Client: An aspartate sits among the leucines and alanines of a helix on my target, a pyrroline-5-carboxylate reductase catalytic N-terminal domain-containing protein from Enterobacterales. What does this site ask of a nanobody?

The target: MKRTGILGLDALTEALVRDLFLADPDAQVFLSPGTGERAQRLSQEFPCWTLEDPQALVDEVDVLIISSDAASRPELYDRVQLRRALNLVSLVPEVSSQALRKCFRQAE

The starting nanobody: QLQLVESGGGLVQAGGSLRLSCTASGSVLSEGWFRQGPGKEREFVAYIFVLSGSTYYADSVKGRFTISRDNAKNTLYLQMNSLKSEDTAVYYCAALVLGDLLYEVWGKGTRVTVSS

A model of the two together, with the target as the first chain:
């Protein structure tokens, strides 16, 4: 099973994590940030890993899901580099995942 | 190669009702409706998680729109009641599919026009 990263937790991404574990109890899920009520709640209920550094999350996972709240923060795009092999999945309604990917700095 | 096909769009008078359908060619983890009005950015409308049955709505449509699914037909519905001119948009179905990796799929959209 490939590793799934959740960058930013809101009602939708929390619900997604719950359905991932319902579909596959052996799901490998990594959350960032690890602080906050939703992240703590999920970590108590499921065997999630938490990572405070968004770049550490990106480096750890094969697929990255970004919440609308996280994607709206302009500093994210300066702090984080995406590698070409990373599969980006977006729940941000205003942009496609392909367009969102172009907002990030490319890793060398 | 999962495909999503929307249908049910059309012209309707304000205050009227319309039901949109979206048929998936295979199993999905979650799916929902998004819309793009003239000159506007695409926005979230409603979402459903298939296994838990949990549903989520944008504030602008709560109480008027209902998302539902017929799991046997792999078909997603959006029941739209009390339609307003601001509901005029192209409505898109989108899904998350759990394959070897999670991936997203988008339909081509169906147009809804609400006349005053």
């Amino acid at each position: 099973m490939k590793r799934t990263g959740i960058l930013g937790l809101d009602a939708l991404t929390e619900a997604l994590v719950r359905d991932l574990f319902l579909a596959d109890p052996d799901a490998q899920v990594f959350l960032s940030p690890g602080t906050g009520e939703r992240a703590q709640r999920l970590s108590q209920e499921f065997p999630c890993w938490t990572l405070e550094d968004p770049q550490a999350l990106v480096d750890e996972v094969d697929v990255l899901i970004i919440s609308s709240d996280a994607a709206s923060r302009p500093e994210l795009y300066d702090r984080v580099q995406l590698r070409r092999a990373l599969n980006l999945v977006s729940l941000v309604p205003e942009v496609s995942s392909q367009a969102l990917r172009k907002c990030f700095r490319q890793a060398e | 190669q999962l495909q999503l096909v929307e249908s049910g769009g059309g012209l309707v008078q304000a205050g009227g009702s319309l039901r949109l359908s979206c048929t998936a060619s295979g199993s999905v983890l979650s799916e929902g409706w998004f819309r793009q009005g003239p000159g506007k950015e695409r926005e979230f409308v409603a979402y459903i998680f298939v296994l838990s049955g949990s549903t989520y709505y944008a504030d602008s449509v709560k109480g008027r729109f209902t998302i539902s699914r017929d799991n046997a037909k792999n078909t997603l519905y959006l029941q739209m009641n009390s339609l307003k001119s601001e509901d005029t948009a192209v409505y898109y179905c989108a899904a998350l599919v759990l394959g070897d990796l999670l991936y997203e799929v988008w339909g081509k959209g169906t147009r809804v026009t609400v006349s005053s």

Consultant: Every structure and binding effect discussed here is computed, not measured. Numbering runs sequentially along each chain, without an antibody scheme. Each swap alters the template, meaning the best binder so far.

Client: Binder Leu29 rests against target Asp19 and Leu20. What happens to binding with Leu29Tyr?

Consultant: It is predicted to fall sharply. No reliable bound arrangement emerges, so I can only infer that the larger ring fits poorly against this helix.

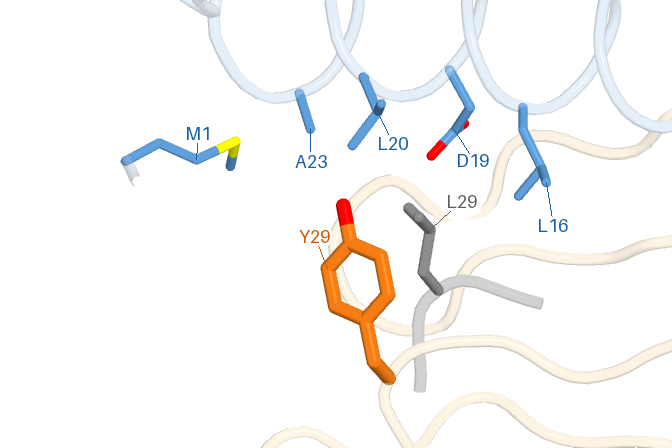
Leu29Tyr near target Leu16, Asp19 and Leu20, with the old side chain gray, the new one orange and target residues blue. These views use one predicted model apiece and draw its polar contacts as dashes; the description keeps to bonds found in a majority of the models.

Client: Binder Glu104 hydrogen-bonds to the side chain and backbone of target Ser97. True or false: Glu104Tyr would outperform the template.

Consultant: False, it is predicted to underperform. Tyrosine finds no lasting contact, and binder Arg42 leaves target Pro93. Losing the carboxylate's bonds to Ser97 probably matters.

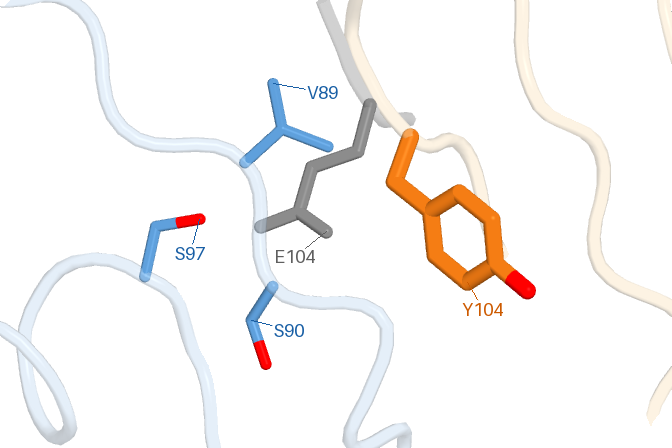
Glu104Tyr beside target Val89, Ser90 and Ser97.

Client: Binder Ser52 hydrogen-bonds to target Asp19 through both backbone and side chain. True or false: Ser52Gln weakens binding.

Consultant: False; predicted binding barely shifts, so serine stays. Glutamine keeps those bonds and reaches target Arg18 and the Ala15 backbone, without evident benefit.

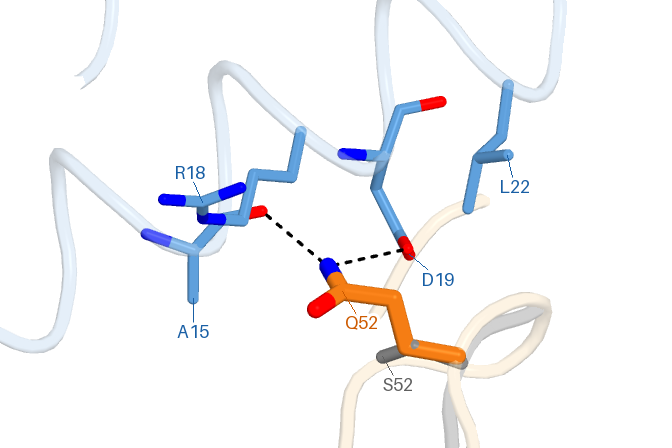
Ser52Gln with target Ala15, Arg18 and Asp19.

Client: Binder Leu101 lies against target Lys2 and Val63. Is Leu101Glu an improvement or a regression?

Consultant: Neither; it is modelled on par and is not kept. Glutamate holds both contacts and hydrogen-bonds to target Asn87, perhaps just repaying the cost of partly burying a charge.

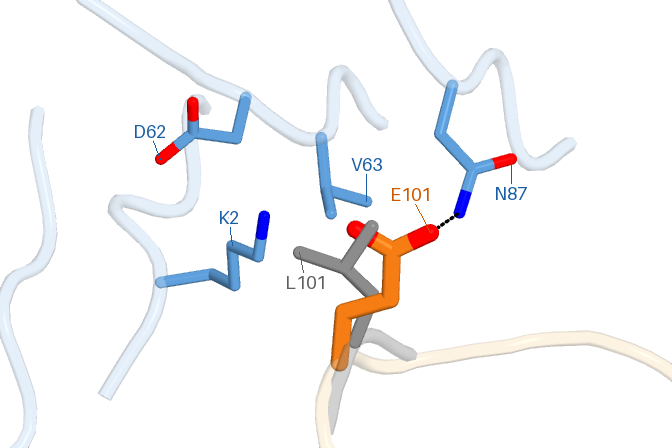
Leu101Glu among target Lys2, Asp62, Val63 and Asn87.

Client: Binder Tyr103 only grazes target Asn87 and Val89. What happens with Tyr103Thr?

Consultant: Predicted binding stays put, and so does the template. Threonine makes no stable contact, suggesting the ring contributes little here.

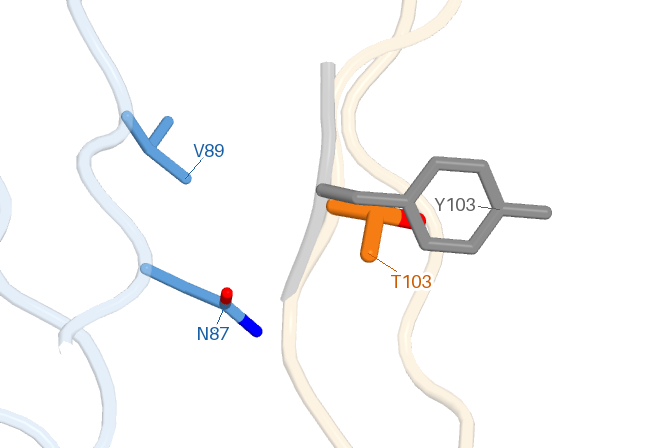
Tyr103Thr near target Asn87 and Val89.

Client: Binder Thr55 has no regular partner on the target. True or false: Thr55Lys would outperform the template.

Consultant: False, the two are expected to tie, and threonine remains. Lysine finds no partner either, which probably explains the indifference.

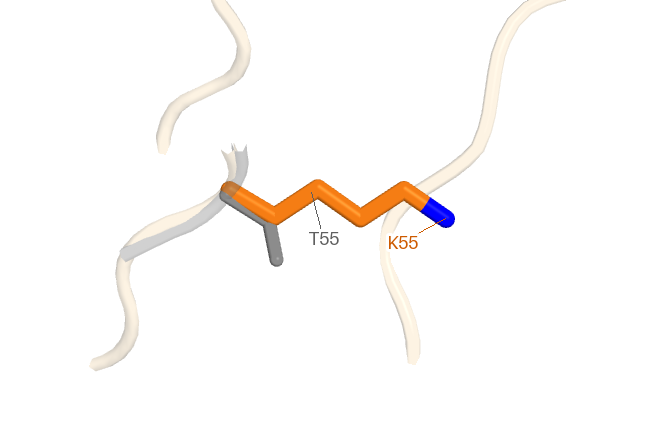
Thr55Lys, with no target residue close enough to draw.

Client: This step pairs Ser54Leu with Leu101Met. Binder Ser54 has no settled contact, while Leu101 meets target Lys2 and Val63. True or false: the pair weakens binding.

Consultant: False, predicted binding strengthens, and both swaps enter the template. Leu54 brushes target Ala15, Met101 adds target Asp62 and Asn87 to leucine's contacts, and binder Leu98 reaches target Leu20. Flexible methionine may follow this surface better, but neither swap can be credited alone.

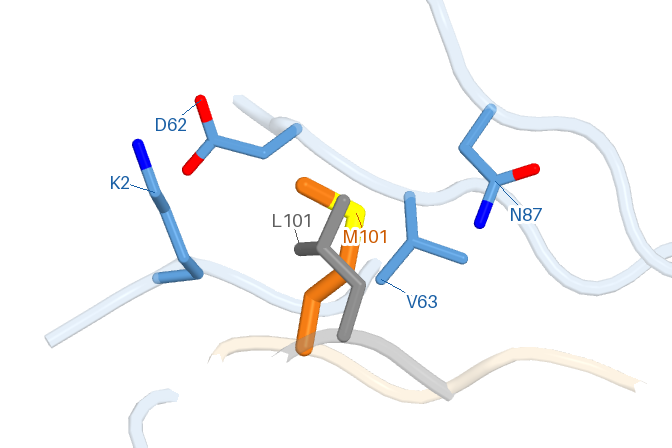
Leu101Met among target Lys2, Asp62, Val63 and Asn87.

Client: The backbone of binder Val50 hydrogen-bonds to target Asp19. Is Val50Leu an improvement or a regression?

Consultant: A predicted regression. The bond survives, and the contacts offer no clear explanation. Valine, branching close to the backbone, may support the loop's shape better.

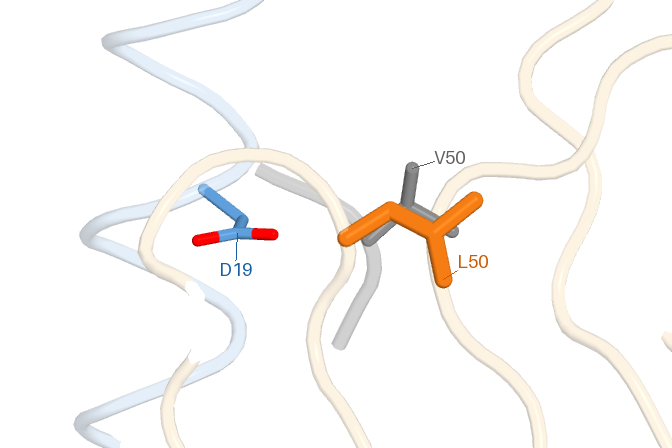
Val50Leu beside target Asp19.

Client: Binder Leu96 leans on target Leu16. What happens with Leu96Val?

Consultant: Predicted binding goes up, and Val96 joins the template. It only skims target Leu16, Val89 and Leu91, but binder Phe34 now meets target Pro93, and binder Leu102 meets target Ile65. A smaller side chain may let its surroundings settle closer.

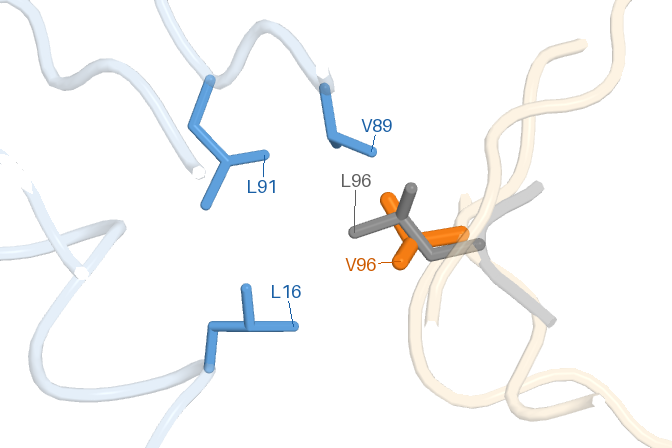
Leu96Val facing target Leu16, Val89 and Leu91.

Client: Binder Phe49 covers target Leu12, Ala15, Leu16 and Asp19. True or false: Phe49His would outperform the template.

Consultant: False, it is predicted to underperform by a wide margin. Histidine loses Asp19 but still touches the others. That greasy patch probably suits a phenyl ring much better than a smaller, polar one.

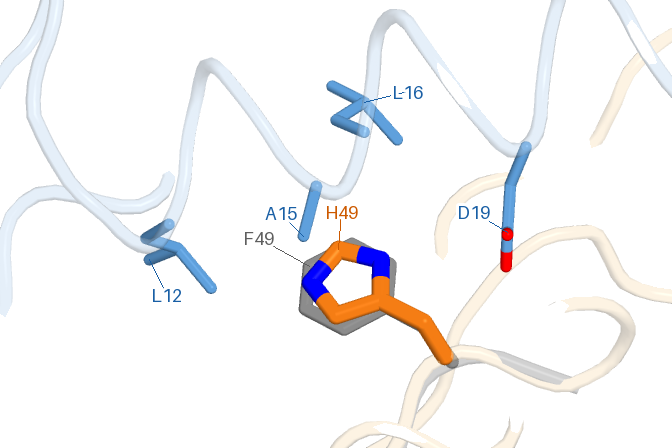
Phe49His against target Leu12, Ala15, Leu16 and Asp19.

Client: Back to binder Ser52 and its bonds to target Asp19. True or false: Ser52His weakens binding.

Consultant: True, modelled binding weakens. Histidine preserves the bonds and adds contact with target Arg18, so the contacts don't explain it. Since glutamine is tolerated, the ring's rigid shape is a likelier cause than size alone.

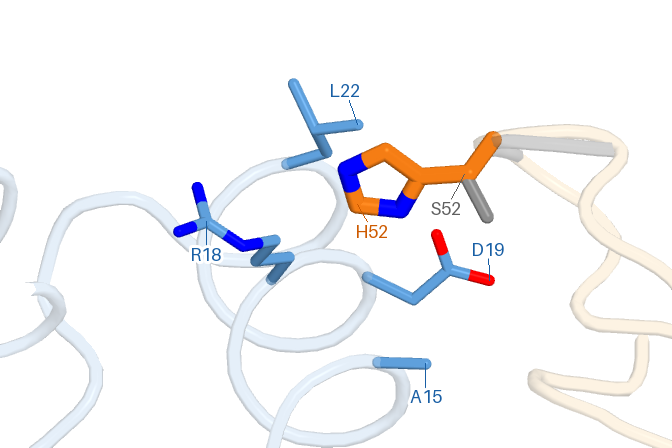
Ser52His with target Ala15, Arg18 and Asp19.

Client: Is Val50Tyr, again where the binder backbone bonds to target Asp19, an improvement or a regression?

Consultant: A regression, by prediction, with that bond intact. Both leucine and tyrosine fall short, hinting that the loop has little room for more than valine.

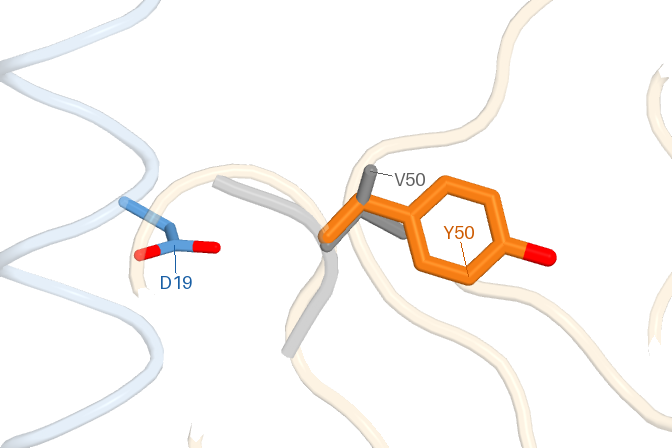
Val50Tyr beside target Asp19.

Client: Binder Met101 spans target Lys2, Asp62, Val63 and Asn87, and binder Glu104 bonds to target Ser97. What happens with Met101Asn plus Glu104His?

Consultant: Binding is expected to drop steeply. Asn101 retains only Lys2 and Val63, while His104 trades Ser97 for target Leu91 and the Ser90 backbone. Either loss could be responsible, and this step cannot separate them.

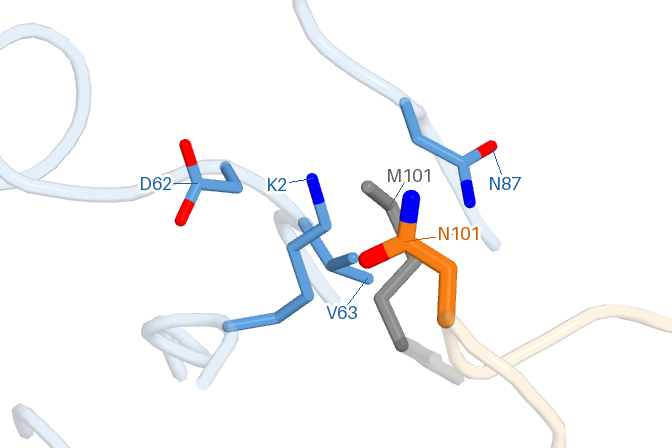
Met101Asn among target Lys2, Asp62, Val63 and Asn87.

Client: Binder Leu51 touches target Leu22 and Ala23 and, like neighbouring Ser52, bonds to target Asp19. True or false: Leu51Arg with Ser52Gly would outperform the template.

Consultant: False, the pair is predicted to underperform. Arginine keeps leucine's contacts and the backbone bonds persist, but glycine has no hydroxyl for Asp19. That loss, a looser loop or the added charge could each contribute.

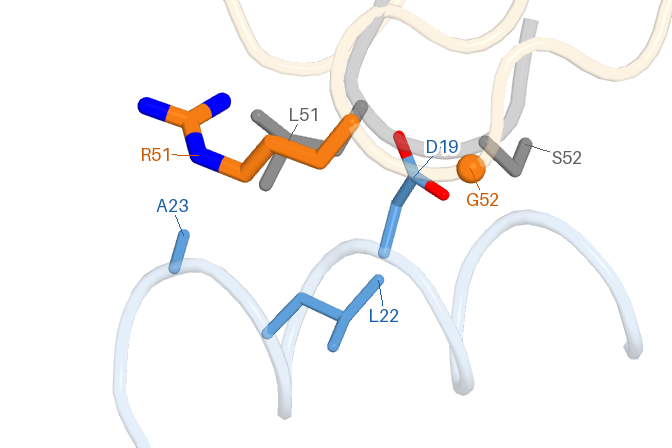
Leu51Arg and Ser52Gly near target Asp19, Leu22 and Ala23.

Client: Binder Phe49 and Leu51 together line the target helix from Leu12 to Ala23. True or false: Phe49Arg with Leu51Asn weakens binding.

Consultant: True, computed binding becomes far weaker, and the binder has no trustworthy placement. Polar replacements probably strip the helix of its hydrophobic cover, though each swap's share is unknown.

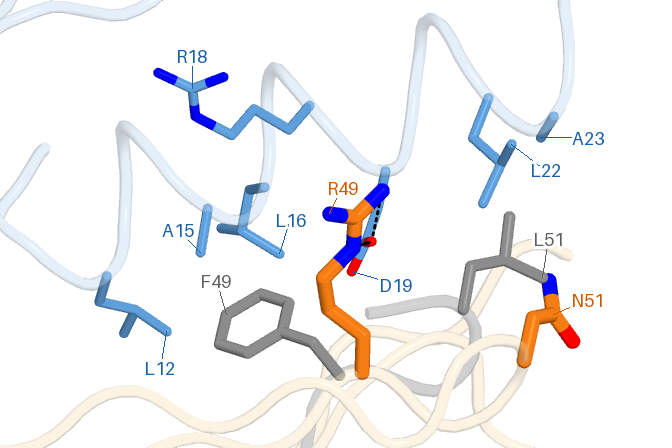
Phe49Arg and Leu51Asn along target Leu12, Ala15, Leu16, Asp19, Leu22 and Ala23.

Client: Binder Val97 makes no consistent target contact. Is Val97Leu an improvement or a regression?

Consultant: A predicted improvement, and it enters the template. Leucine has no consistent contact either, but binder Val96 and Glu104 settle against target Val89, and binder Tyr103 against target Asn87. Binder Phe49 and Leu98 lose target Asp19 and Leu20 respectively. The benefit looks indirect, perhaps a shift of the loop toward the target's strand.

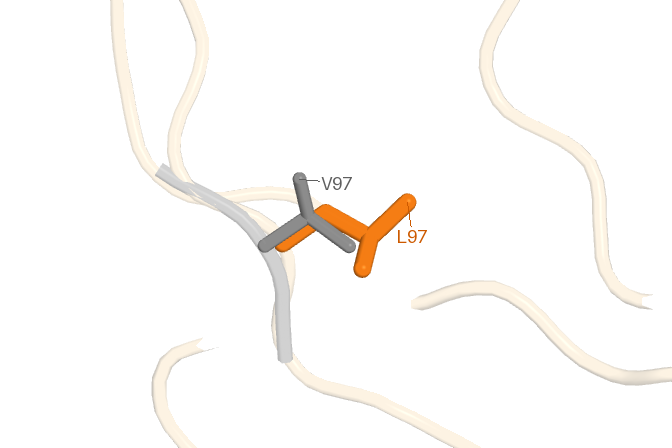
Val97Leu, with no target residue near enough to show.

Client: Binder Glu104 now touches target Val89 and hydrogen-bonds to Ser97 and the Ser90 backbone. What happens with Glu104Asn?

Consultant: Predicted binding goes down a long way. The shorter, neutral asparagine keeps Val89 and Ser90 but loses Ser97, and binder Trp106 leaves target Ser96. Every replacement tried here loses Ser97, suggesting that glutamate's reach and charge matter.

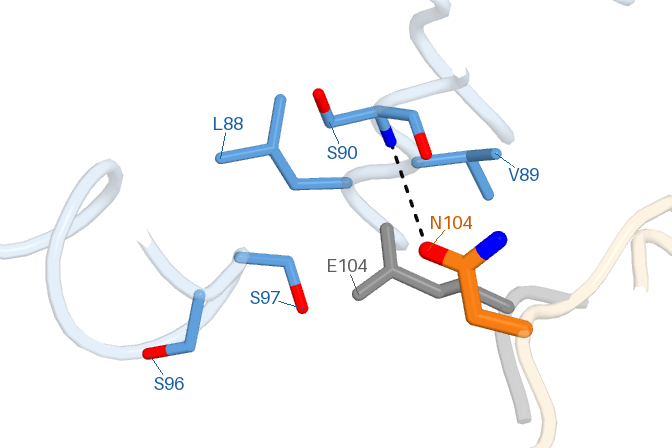
Glu104Asn near target Val89, Ser90, Ser96 and Ser97.

Client: Which design comes out best overall?

Consultant: The template carrying Ser54Leu, Leu96Val, Val97Leu and Leu101Met. It is predicted to bind far better than the start, with a confidently modelled interface.

Its sequence: QLQLVESGGGLVQAGGSLRLSCTASGSVLSEGWFRQGPGKEREFVAYIFVLSGLTYYADSVKGRFTISRDNAKNTLYLQMNSLKSEDTAVYYCAAVLLGDMLYEVWGKGTRVTVSS

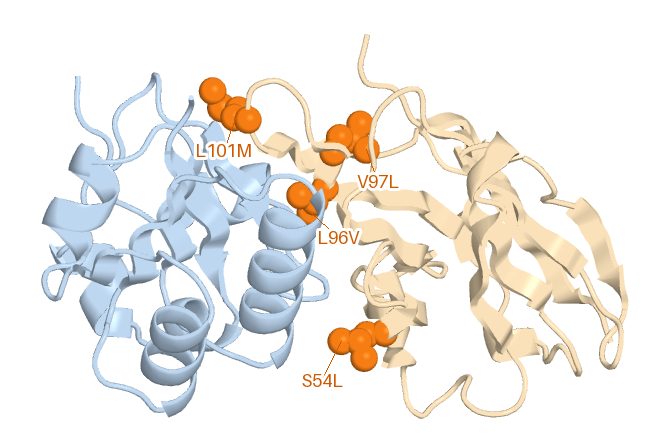
The final complex, target pale blue and binder pale orange, with side chains that differ from the start as orange spheres.

Client: So what does this target want from a binder?

Consultant: Along the helix, the predictions favor hydrophobic cover around a hydrogen-bonded aspartate. Binder Phe49 covers target Leu12, Ala15 and Leu16, binder Leu29 meets target Leu16 and Leu20, and binder Leu51 meets target Leu22 and Ala23. The binder backbone from Val50 to Ser52 cradles target Asp19, helped by the serine hydroxyl.

Toward the strands, they favor binder Glu104 reaching target Ser97, and binder Leu102 bonding through its backbone to target Asn87. Compact valine suits binder position 96 and leucine suits 97, while Met101 is favored in combination with Leu54. Binder positions 55 and 103 appear tolerant, on limited evidence.

On the binder, they argue against tyrosine at 29, polar residues at 49, larger residues at 50, histidine at 52 and giving up glutamate at 104. Extra contacts alone do not guarantee better predicted binding.